# Reading a minibinder's interface with a bacterial RES domain

The surface this binder covers belongs to a bacterial RES domain-containing protein. Basic and aromatic side chains line one edge, a glycine-rich loop and a histidine lie near the middle, and a partly hydrophobic helical stretch lies beyond. The 67-residue minibinder meets it with two helices and their connecting loop.

Target sequence: MVVYRIARSKFAKDLSGEGARLAGGRWNHKGTPVIYAAESRSLAALEALVHMSQAEFLIKRKVVTIEIPKSIIPKTIKTSDLPKAWRRYPPFFKLADIGTEWALEKKDLLLRVPSAVIPEEFNILINPLHPDIKLVKISRIEDFVYDNRLQNSMK

Starting binder: MSKKEIISIIQEEIDKLEFIMDIMDSAVFGRLPSPDDPAERAYKSAMNDLVYAVLALEELKKEVENQ

Predicted starting complex, target first:
């Protein structure tokens, strides 16, 4: 399978999950490394865009294409398994519990989770702690620039 | 101080700021934005300041390189 990240140039090759380990995220508590990717290039771009500040349009980004063997099947989280308002801000602590538990169990390399931005679409979490992390390959790193009309639509 | 040493110091500061921005990127991935949240405004203001600091340091590094 192929998944995508939008990343800053300096960190485009990073598969450590260190940023998520330090910050925490929707699906991981601080202290647990996780790599966040999207199933499509457009979803990866949108996930970054919804939080972009005006100045960030001045900085080049990379789109990182990540290849994972087809034999590796993700564990999928269904929206029916989540609290009713699971998309809310701030996120339910339970979402980070689910992702952290998955990461520390090291049973599945991949966790397929619904996007809070486009709930009919999925992000792919990659476990840097899983033994099969060595099968995860960055196949391409390309310059990525948002269309100028997207910048002009922001206040 | 040598030209090389000055460039190295500038690059170290750029690296620190970019690392902070990478951490901030991770903190918001998958989060639904909330336009009414003061924390969202503070986040975007801080990110703007970091971007401009990096751009200024990159310009300074370029000027030192061209001496």
């Amino acid at each position: 399978m192929v998944v995508y990240r939008i990343a800053r140039s300096k960190f485009a090759k990073d598969l450590s999950g260190e940023g998520a380990r330090l910050a925490g995220g929707r699906w991981n508590h601080k202290g647990t490394p996780v790599i966040y990717a999207a199933e499509s290039r457009s979803l990866a771009a949108l996930e970054a865009l919804v939080h972009m500040s005006q100045a960030e349009f001045l900085i080049k980004r990379k789109v990182v294409t990540i290849e994972i063997p087809k034999s590796i099947i993700p564990k999928t989280i269904k929206t029916s398994d989540l609290p009713k308002a699971w998309r809310r801000y701030p996120p339910f602590f339970k979402l980070a519990d689910i992702g952290t538990e998955w990461a520390l169990e090291k049973k599945d390399l991949l966790l397929r989770v619904p996007s809070a931005v486009i709930p009919e679409e999925f992000n792919i979490l990659i476990n840097p702690l899983h033994p099969d992390i060595k099968l995860v390959k960055i196949s391409r790193i390309e310059d990525f620039v948002y269309d100028n009309r997207l910048q002009n639509s922001m206040k | 101080m040598s030209k090389k040493e000055i460039i190295s110091i500038i690059q170290e500061e750029i690296d620190k700021l970019e690392f902070i921005m990478d951490i901030m990127d991770s903190a918001v991935f998958g989060r639904l934005p909330s336009p009414d949240d003061p924390a969202e405004r503070a986040y975007k203001s801080a990110m703007n300041d970091l971007v401009y600091a990096v751009l200024a340091l990159e310009e300074l590094k370029k000027e030192v390189e061209n001496q």

All structures and outcomes here come from computation, and no affinity has been measured. Each mutant is made from, and compared with, the best binder so far, called the working design.

## 1. M21I/S34H/Y52N

What happens when both helices and the loop change together? Predicted binding is weaker. In the starting binder, Met21 rests against target Arg8, Tyr52 lies on target Ala55 and Leu58, and Ser34 has no stable partner. Losing the aromatic ring may matter, but the mutant cannot be placed on the target reliably, so the cause stays open.

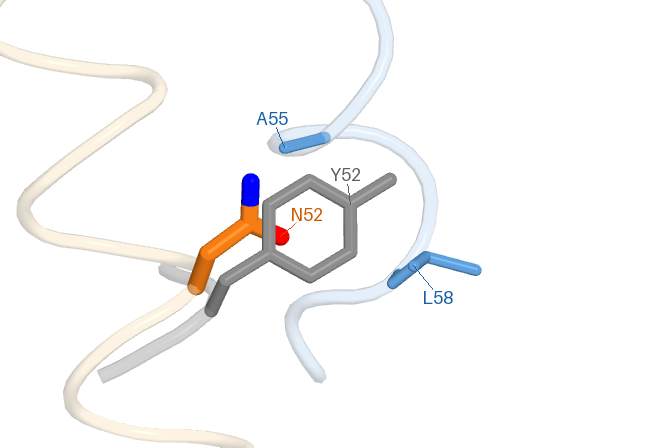
Y52N beside target Ala55 and Leu58, with the old side chain gray, the new one orange and target residues blue. Only one of the repeated predictions is pictured each time, with dashes for its possible hydrogen bonds; the description keeps to bonds found in a majority of the models.

## 2. L32N/S34D

How does a more polar loop fare? The pair is predicted to be tolerated. Binder Leu32 only grazes the target, and asparagine does likewise, without reaching target His51 or Val117. Asp34 finds no lasting contact, so little is lost or gained.

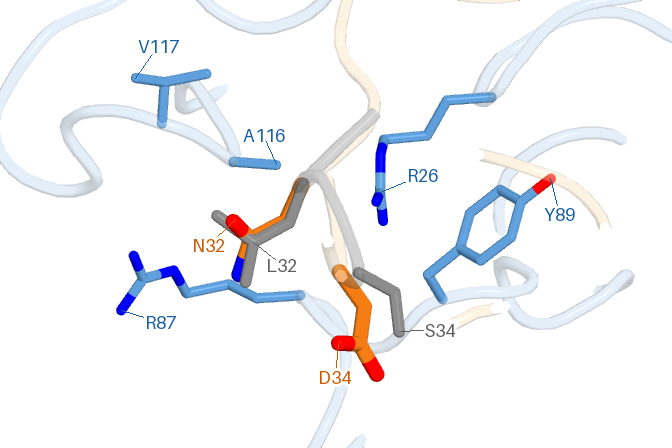
L32N/S34D near target Arg26, Arg87, Tyr89, Ala116 and Val117.

## 3. E18D/I23V/N48S

What comes of shortening three helical side chains? Predicted affinity hardly moves. Binder Val23 still covers target Leu22 and Ala23, and Asp18 settles against target Phe11. Ser48 loses the hydrogen bonds that asparagine makes to target Ser53 and the Ala55 backbone, a loss the other changes may offset.

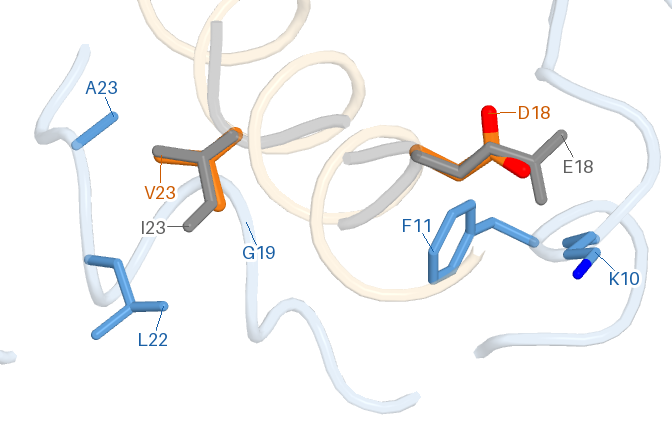
I23V and E18D with target Lys10, Phe11, Gly19, Leu22 and Ala23.

## 4. R31Y

Does an aromatic ring in place of the loop's arginine make a difference? Predicted binding is essentially unchanged. Tyr31 keeps the backbone hydrogen bond to target His51, still packs against His51 and Tyr89, and also reaches Pro91. Meanwhile, binder Glu40 loses its hydrogen bond to that histidine.

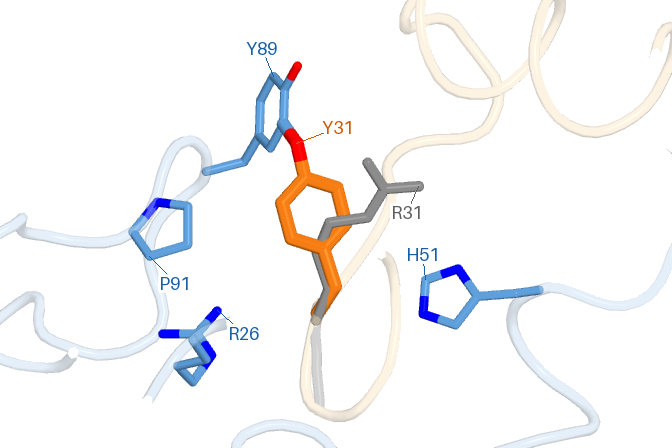
R31Y among target Arg26, His51, Tyr89 and Pro91.

## 5. R31Y/N48D

And if that tyrosine comes with an aspartate in the second helix? The pair is predicted to improve binding and enters the working design. Asp48 retains the hydrogen bonds to target Ser53 and the Ala55 backbone and adds one to the Gln54 backbone. Since R31Y alone is neutral, N48D appears to make the difference, at least alongside Tyr31. A carboxylate is well suited to accepting hydrogen bonds from backbone amides at the start of a helix.

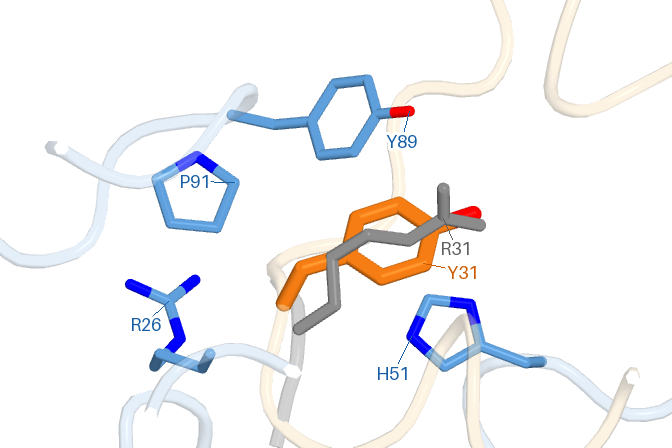
R31Y with target Arg26, His51, Tyr89 and Pro91.

## 6. E18D

What does a shorter acid in the first helix do by itself? It is expected to leave affinity about level. Binder Glu18 lies against target Lys10, while Asp18 also forms a salt bridge with it and touches Phe11. An exposed ion pair may be worth little because water competes for both charges.

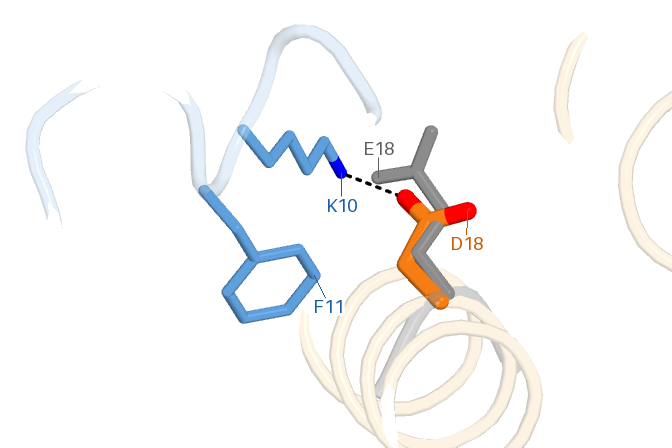
E18D beside target Lys10 and Phe11.

## 7. F19I/A27F/D37I

What if the first helix's ring moves along and a loop acid turns hydrophobic? This is predicted to impair binding. Binder Phe19 spans target Phe11 and Leu22, whereas isoleucine reaches only Phe11. Phe27 packs against target Ala23, but binder Ile23 loses that same contact, and Ile37 gives up a faint touch on target Tyr89. Any of the three could contribute.

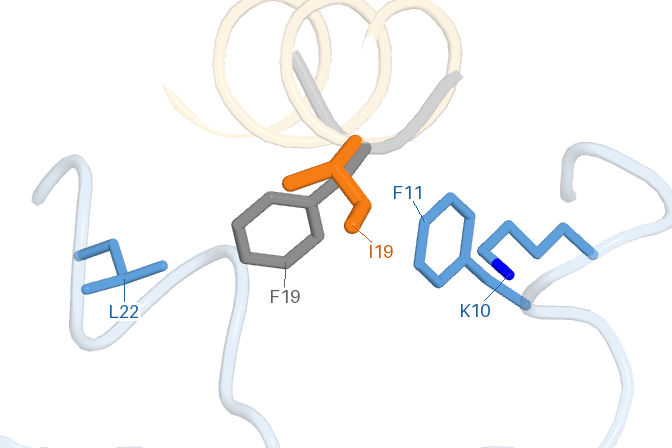
F19I near target Lys10, Phe11 and Leu22.

## 8. D22N/F29A/S34D

What follows from trimming a loop phenylalanine while relocating a negative charge? Predicted affinity rises, and all three mutations join the working design. Ala29 gives up target Glu47 and Asn123 but keeps Tyr36 and forms a backbone-to-backbone hydrogen bond with Arg26. Asp34 now meets target Tyr89, and Asn22 stays on target Phe11. Binder Tyr31 shifts its packing from target His51 to Gly25 and Arg26. The smaller residue may let the loop sit closer, though no mutant isolates it.

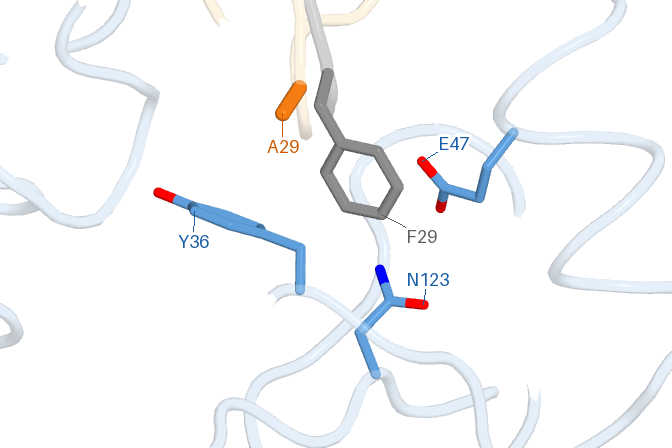
F29A with target Tyr36, Glu47 and Asn123.

## 9. F19H/N22H/L32N

How do two histidines and a polar loop residue compare? Predicted binding stays much the same. Both histidines contact target Phe11, and His19 trades packing on target Leu22 for a hydrogen bond to target Glu18. Asn32 keeps target Ala116 but loses Arg87 and Val117, so the full set of leucine contacts seems dispensable here.

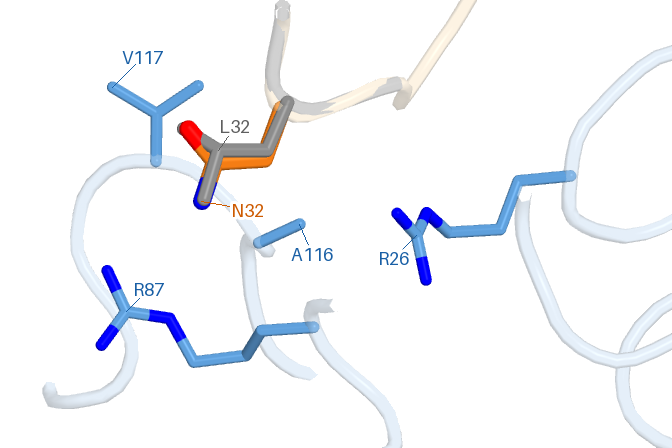
L32N near target Arg26, Arg87, Ala116 and Val117.

## 10. E40P

What does proline do near the start of the second helix? Predicted binding is weaker. Binder Glu40 brushes target Val50 and His51, while Pro40 has no stable partner. Binder Ala29 also leaves target Tyr36, and Tyr31 leaves target Gly25, suggesting that the rigid residue disturbs this version of the loop.

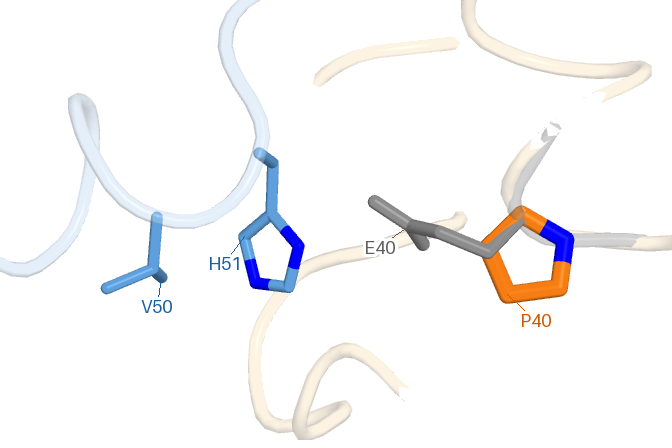
E40P near target Val50 and His51.

## 11. Y31A/L32F/M47Q

What if bulk shifts along the loop and a methionine becomes polar? The combination is predicted to be tolerated. Ala31 loses target Gly25, Arg26 and Pro91 but keeps Tyr89 and its backbone bond to His51. Phe32 holds target Ala116 and Val117 without Arg87. Gln47 adds hydrogen bonds to target Ser53 and the His51 backbone, perhaps making up for the lost packing.

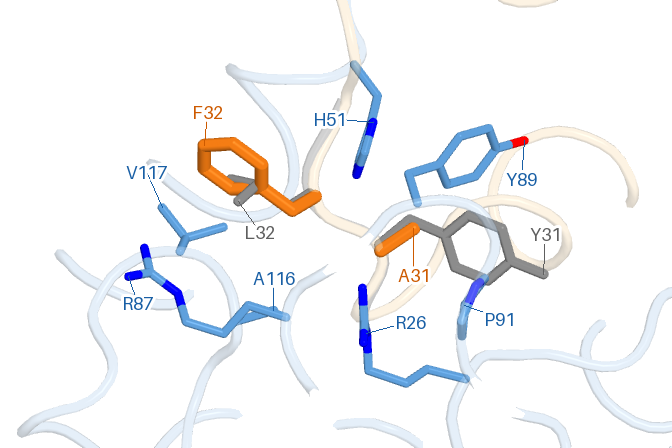
Y31A/L32F among target Arg26, His51, Arg87, Tyr89, Pro91, Ala116 and Val117.

## 12. D25N/A27L/Y43L

What is the effect of neutralizing an aspartate and introducing two leucines? Predicted affinity falls sharply. Binder Asp25 forms a salt bridge with target Arg8, although it also sits near the like charge of target Glu56. Asn25 hydrogen-bonds to both but cannot form the ion pair. Leu27 meets target Ala23, and Leu43 loses tyrosine's light contact with target His51. The missing charge is a plausible cause, though not an isolated one.

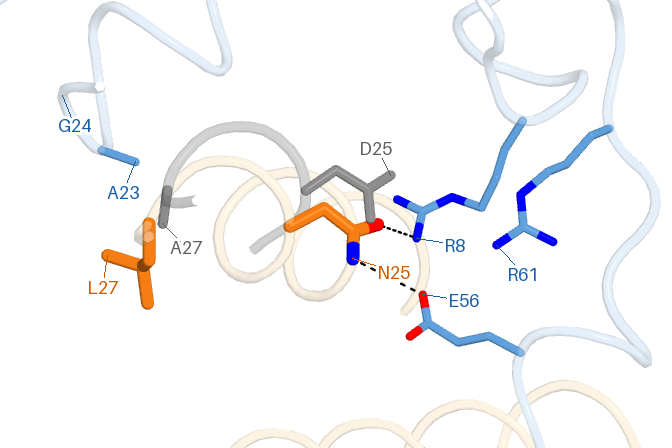
D25N/A27L with target Arg8, Ala23, Gly24, Glu56 and Arg61.

## 13. D15N/D25T/M47A

How does the binder respond when two acids go and a methionine shrinks? The mutant is predicted to be severely damaging to binding. Asn15 replaces a salt bridge to target Lys10 with a hydrogen bond, Thr25 loses target Arg8, and Ala47 keeps target Glu56 but not Ser53. Binder Glu18 picks up a salt bridge to Lys10, yet suspicion again falls on the missing one to Arg8.

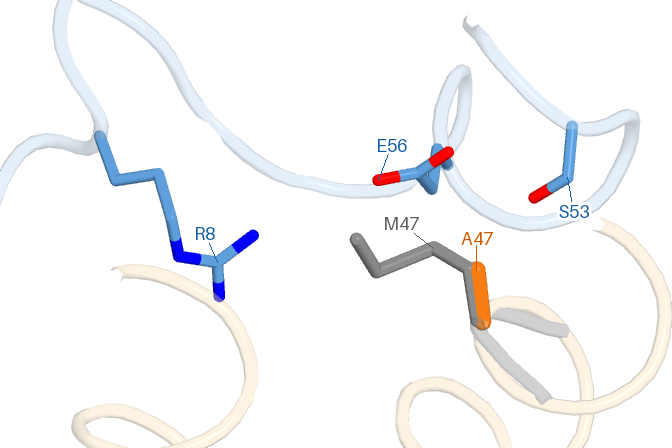
M47A near target Arg8, Ser53 and Glu56.

## 14. Y31I/A39G/E59K

What about a branched loop residue, a glycine and a charge reversal? Together they are expected to enhance affinity, and the working design takes all three. Ile31 loses target Gly25 but preserves packing with Arg26, Tyr89 and Pro91 and the backbone bond to His51. Gly39 drops a marginal contact with target Tyr89, and binder position 59 has no stable partner before or after. The contacts do not explain the gain.

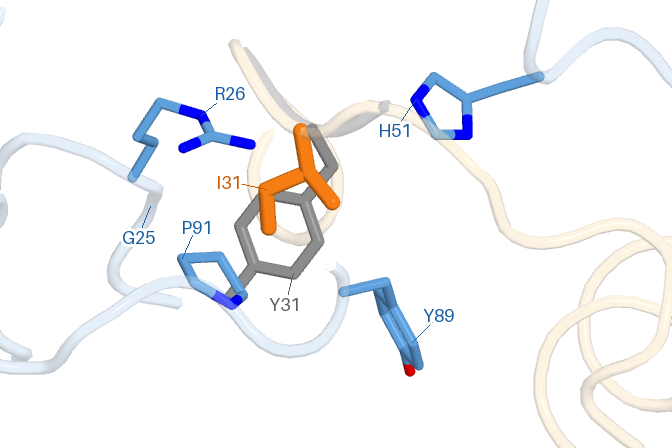
Y31I among target Gly25, Arg26, His51, Tyr89 and Pro91.

## 15. L32P

What happens with proline in the middle of the loop? It is predicted to impair binding. Of leucine's target partners, Arg87, Ala116 and Val117, only Ala116 remains. Binder Ala29 also loses its backbone bond to target Arg26, and Ile31 its packing there. Because asparagine sheds the same side-chain contacts in a tolerated mutant, proline's backbone constraint is the likelier problem.

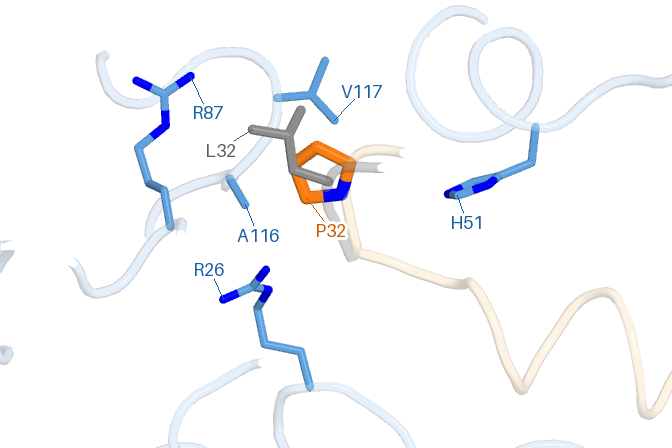
L32P with target Arg26, His51, Arg87, Ala116 and Val117.

## 16. I31Y/E40R/V51G

How does tyrosine's return play out with an arginine and a glycine in the second helix? Predicted affinity falls. Tyr31 regains target Gly25, and Arg40 hydrogen-bonds to the target's Val50 backbone. Binder Val51, however, packs against target Ala55, Glu56 and Ile59, a patch that glycine scarcely reaches. Glycine may both leave a gap and loosen the helix, though the other mutations could share the cost.

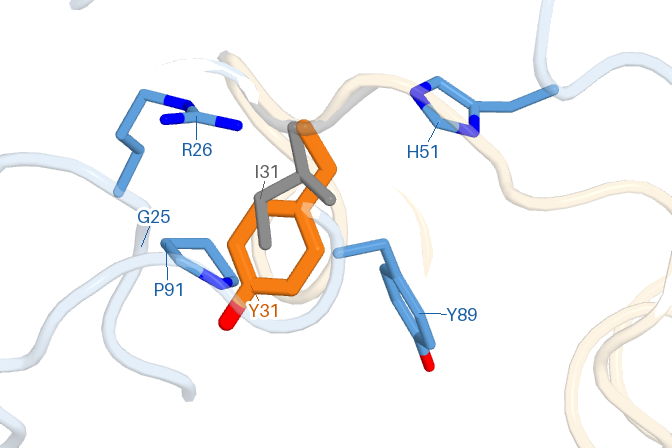
I31Y among target Gly25, Arg26, His51, Tyr89 and Pro91.

## 17. D25Q/L32W/K44Q

What do two glutamines and a loop tryptophan bring? Predicted binding is much weaker. Gln25 hydrogen-bonds to target Glu56 but abandons Arg8. Trp32 keeps target Val117 and trades Arg87 and Ala116 for Val50, while binder Ala29 loses its backbone bond to target Arg26. Gln44 gains hydrogen bonds to the target backbone at His51 and Ser53. Once more, a large predicted loss accompanies removal of Asp25.

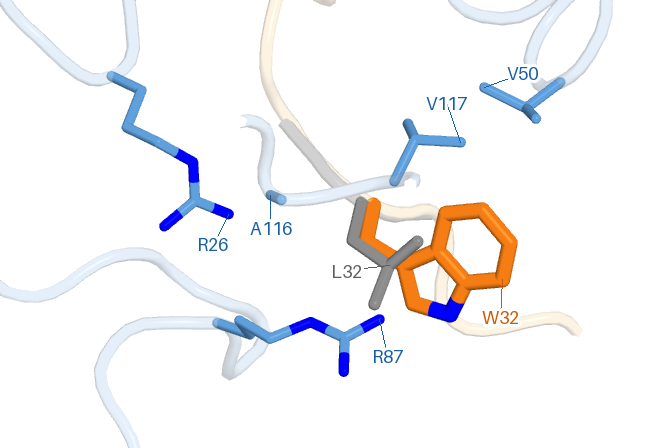
L32W near target Arg26, Val50, Arg87, Ala116 and Val117.

## 18. E18Q/I31F/L55Q

And a loop phenylalanine with a glutamine in each helix? This set is expected to reduce affinity. Gln18 stays on target Lys10, and Phe31 keeps isoleucine's contacts while adding target Gly25. Gln55 only skims target Leu58, against which binder Leu55 packs, and binder Tyr52 loses that partner too. Uncovering this hydrophobic spot is a reasonable, if unproven, explanation.

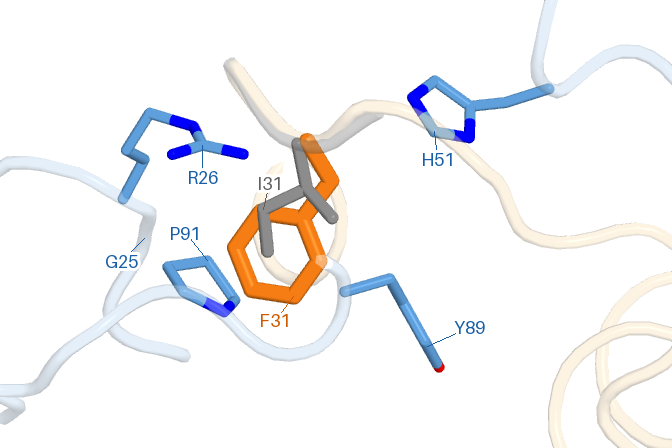
I31F among target Gly25, Arg26, His51, Tyr89 and Pro91.

## 19. E40P

What does this proline do in the current working design? It is predicted to be advantageous and is carried forward. Where glutamate only brushes target Val50 and His51, Pro40 now packs against target Tyr89, and binder Ile31 gains packing with His51. The same mutation is predicted to be damaging before Y31I/A39G/E59K, so context matters. Perhaps the neighboring Gly39 gives the backbone freedom to seat the proline ring.

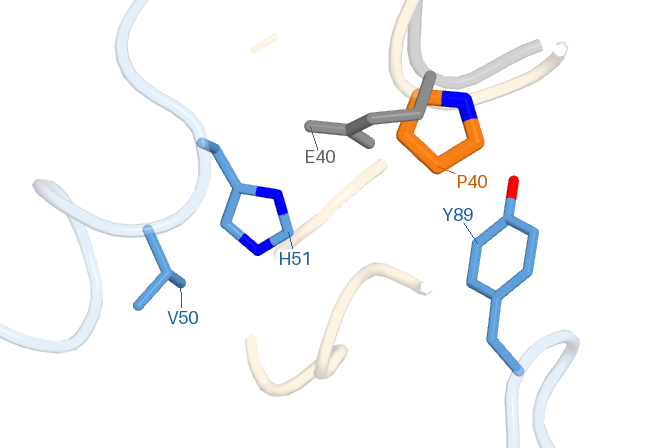
E40P with target Val50, His51 and Tyr89.

## The resulting design

The best binder overall carries D22N/F29A/R31I/S34D/A39G/E40P/N48D/E59K. Its predicted binding is far stronger than that of the starting design, and its interface is modelled with confidence.

Final binder: MSKKEIISIIQEEIDKLEFIMNIMDSAVAGILPDPDDPGPRAYKSAMDDLVYAVLALEKLKKEVENQ

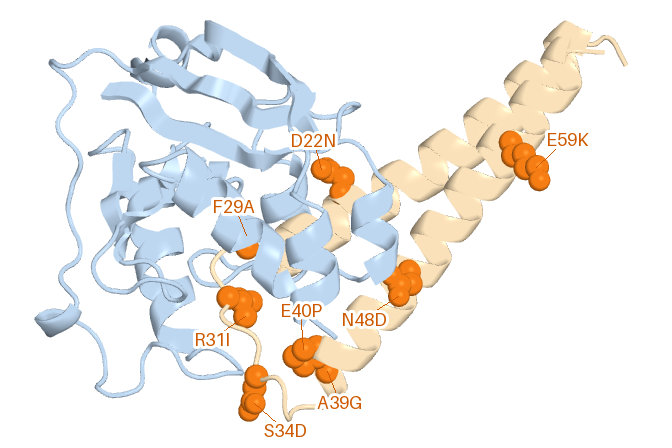
The whole final complex, with the target pale blue, the binder pale orange and side chains that differ from the start as orange spheres.

## What this target wants

In the binder's first helix, the predictions favor aspartate at position 25, facing target Arg8. Every mutant lacking it has much weaker predicted binding, although each carries other mutations. Binder Asp15 pairs with target Lys10, and a ring at position 19 appears to suit target Phe11.

In the loop, they favor a backbone able to hydrogen-bond with target Arg26 and His51. The best arrangement has a small binder residue at 29, isoleucine at 31 and leucine at 32, with Asp34 against target Tyr89. Positions 31 and 32 accept some variety, but proline at 32 is best avoided.

In the second helix, they favor aspartate at binder position 48 for target Ser53 and the adjoining backbone. Hydrophobic side chains at 51, 52 and 55 cover target Ala55, Leu58 and Ile59, and mutants that strip them away or make them polar have weaker predicted binding. Proline at binder position 40 is favored only in the background containing Ile31, Gly39 and Lys59.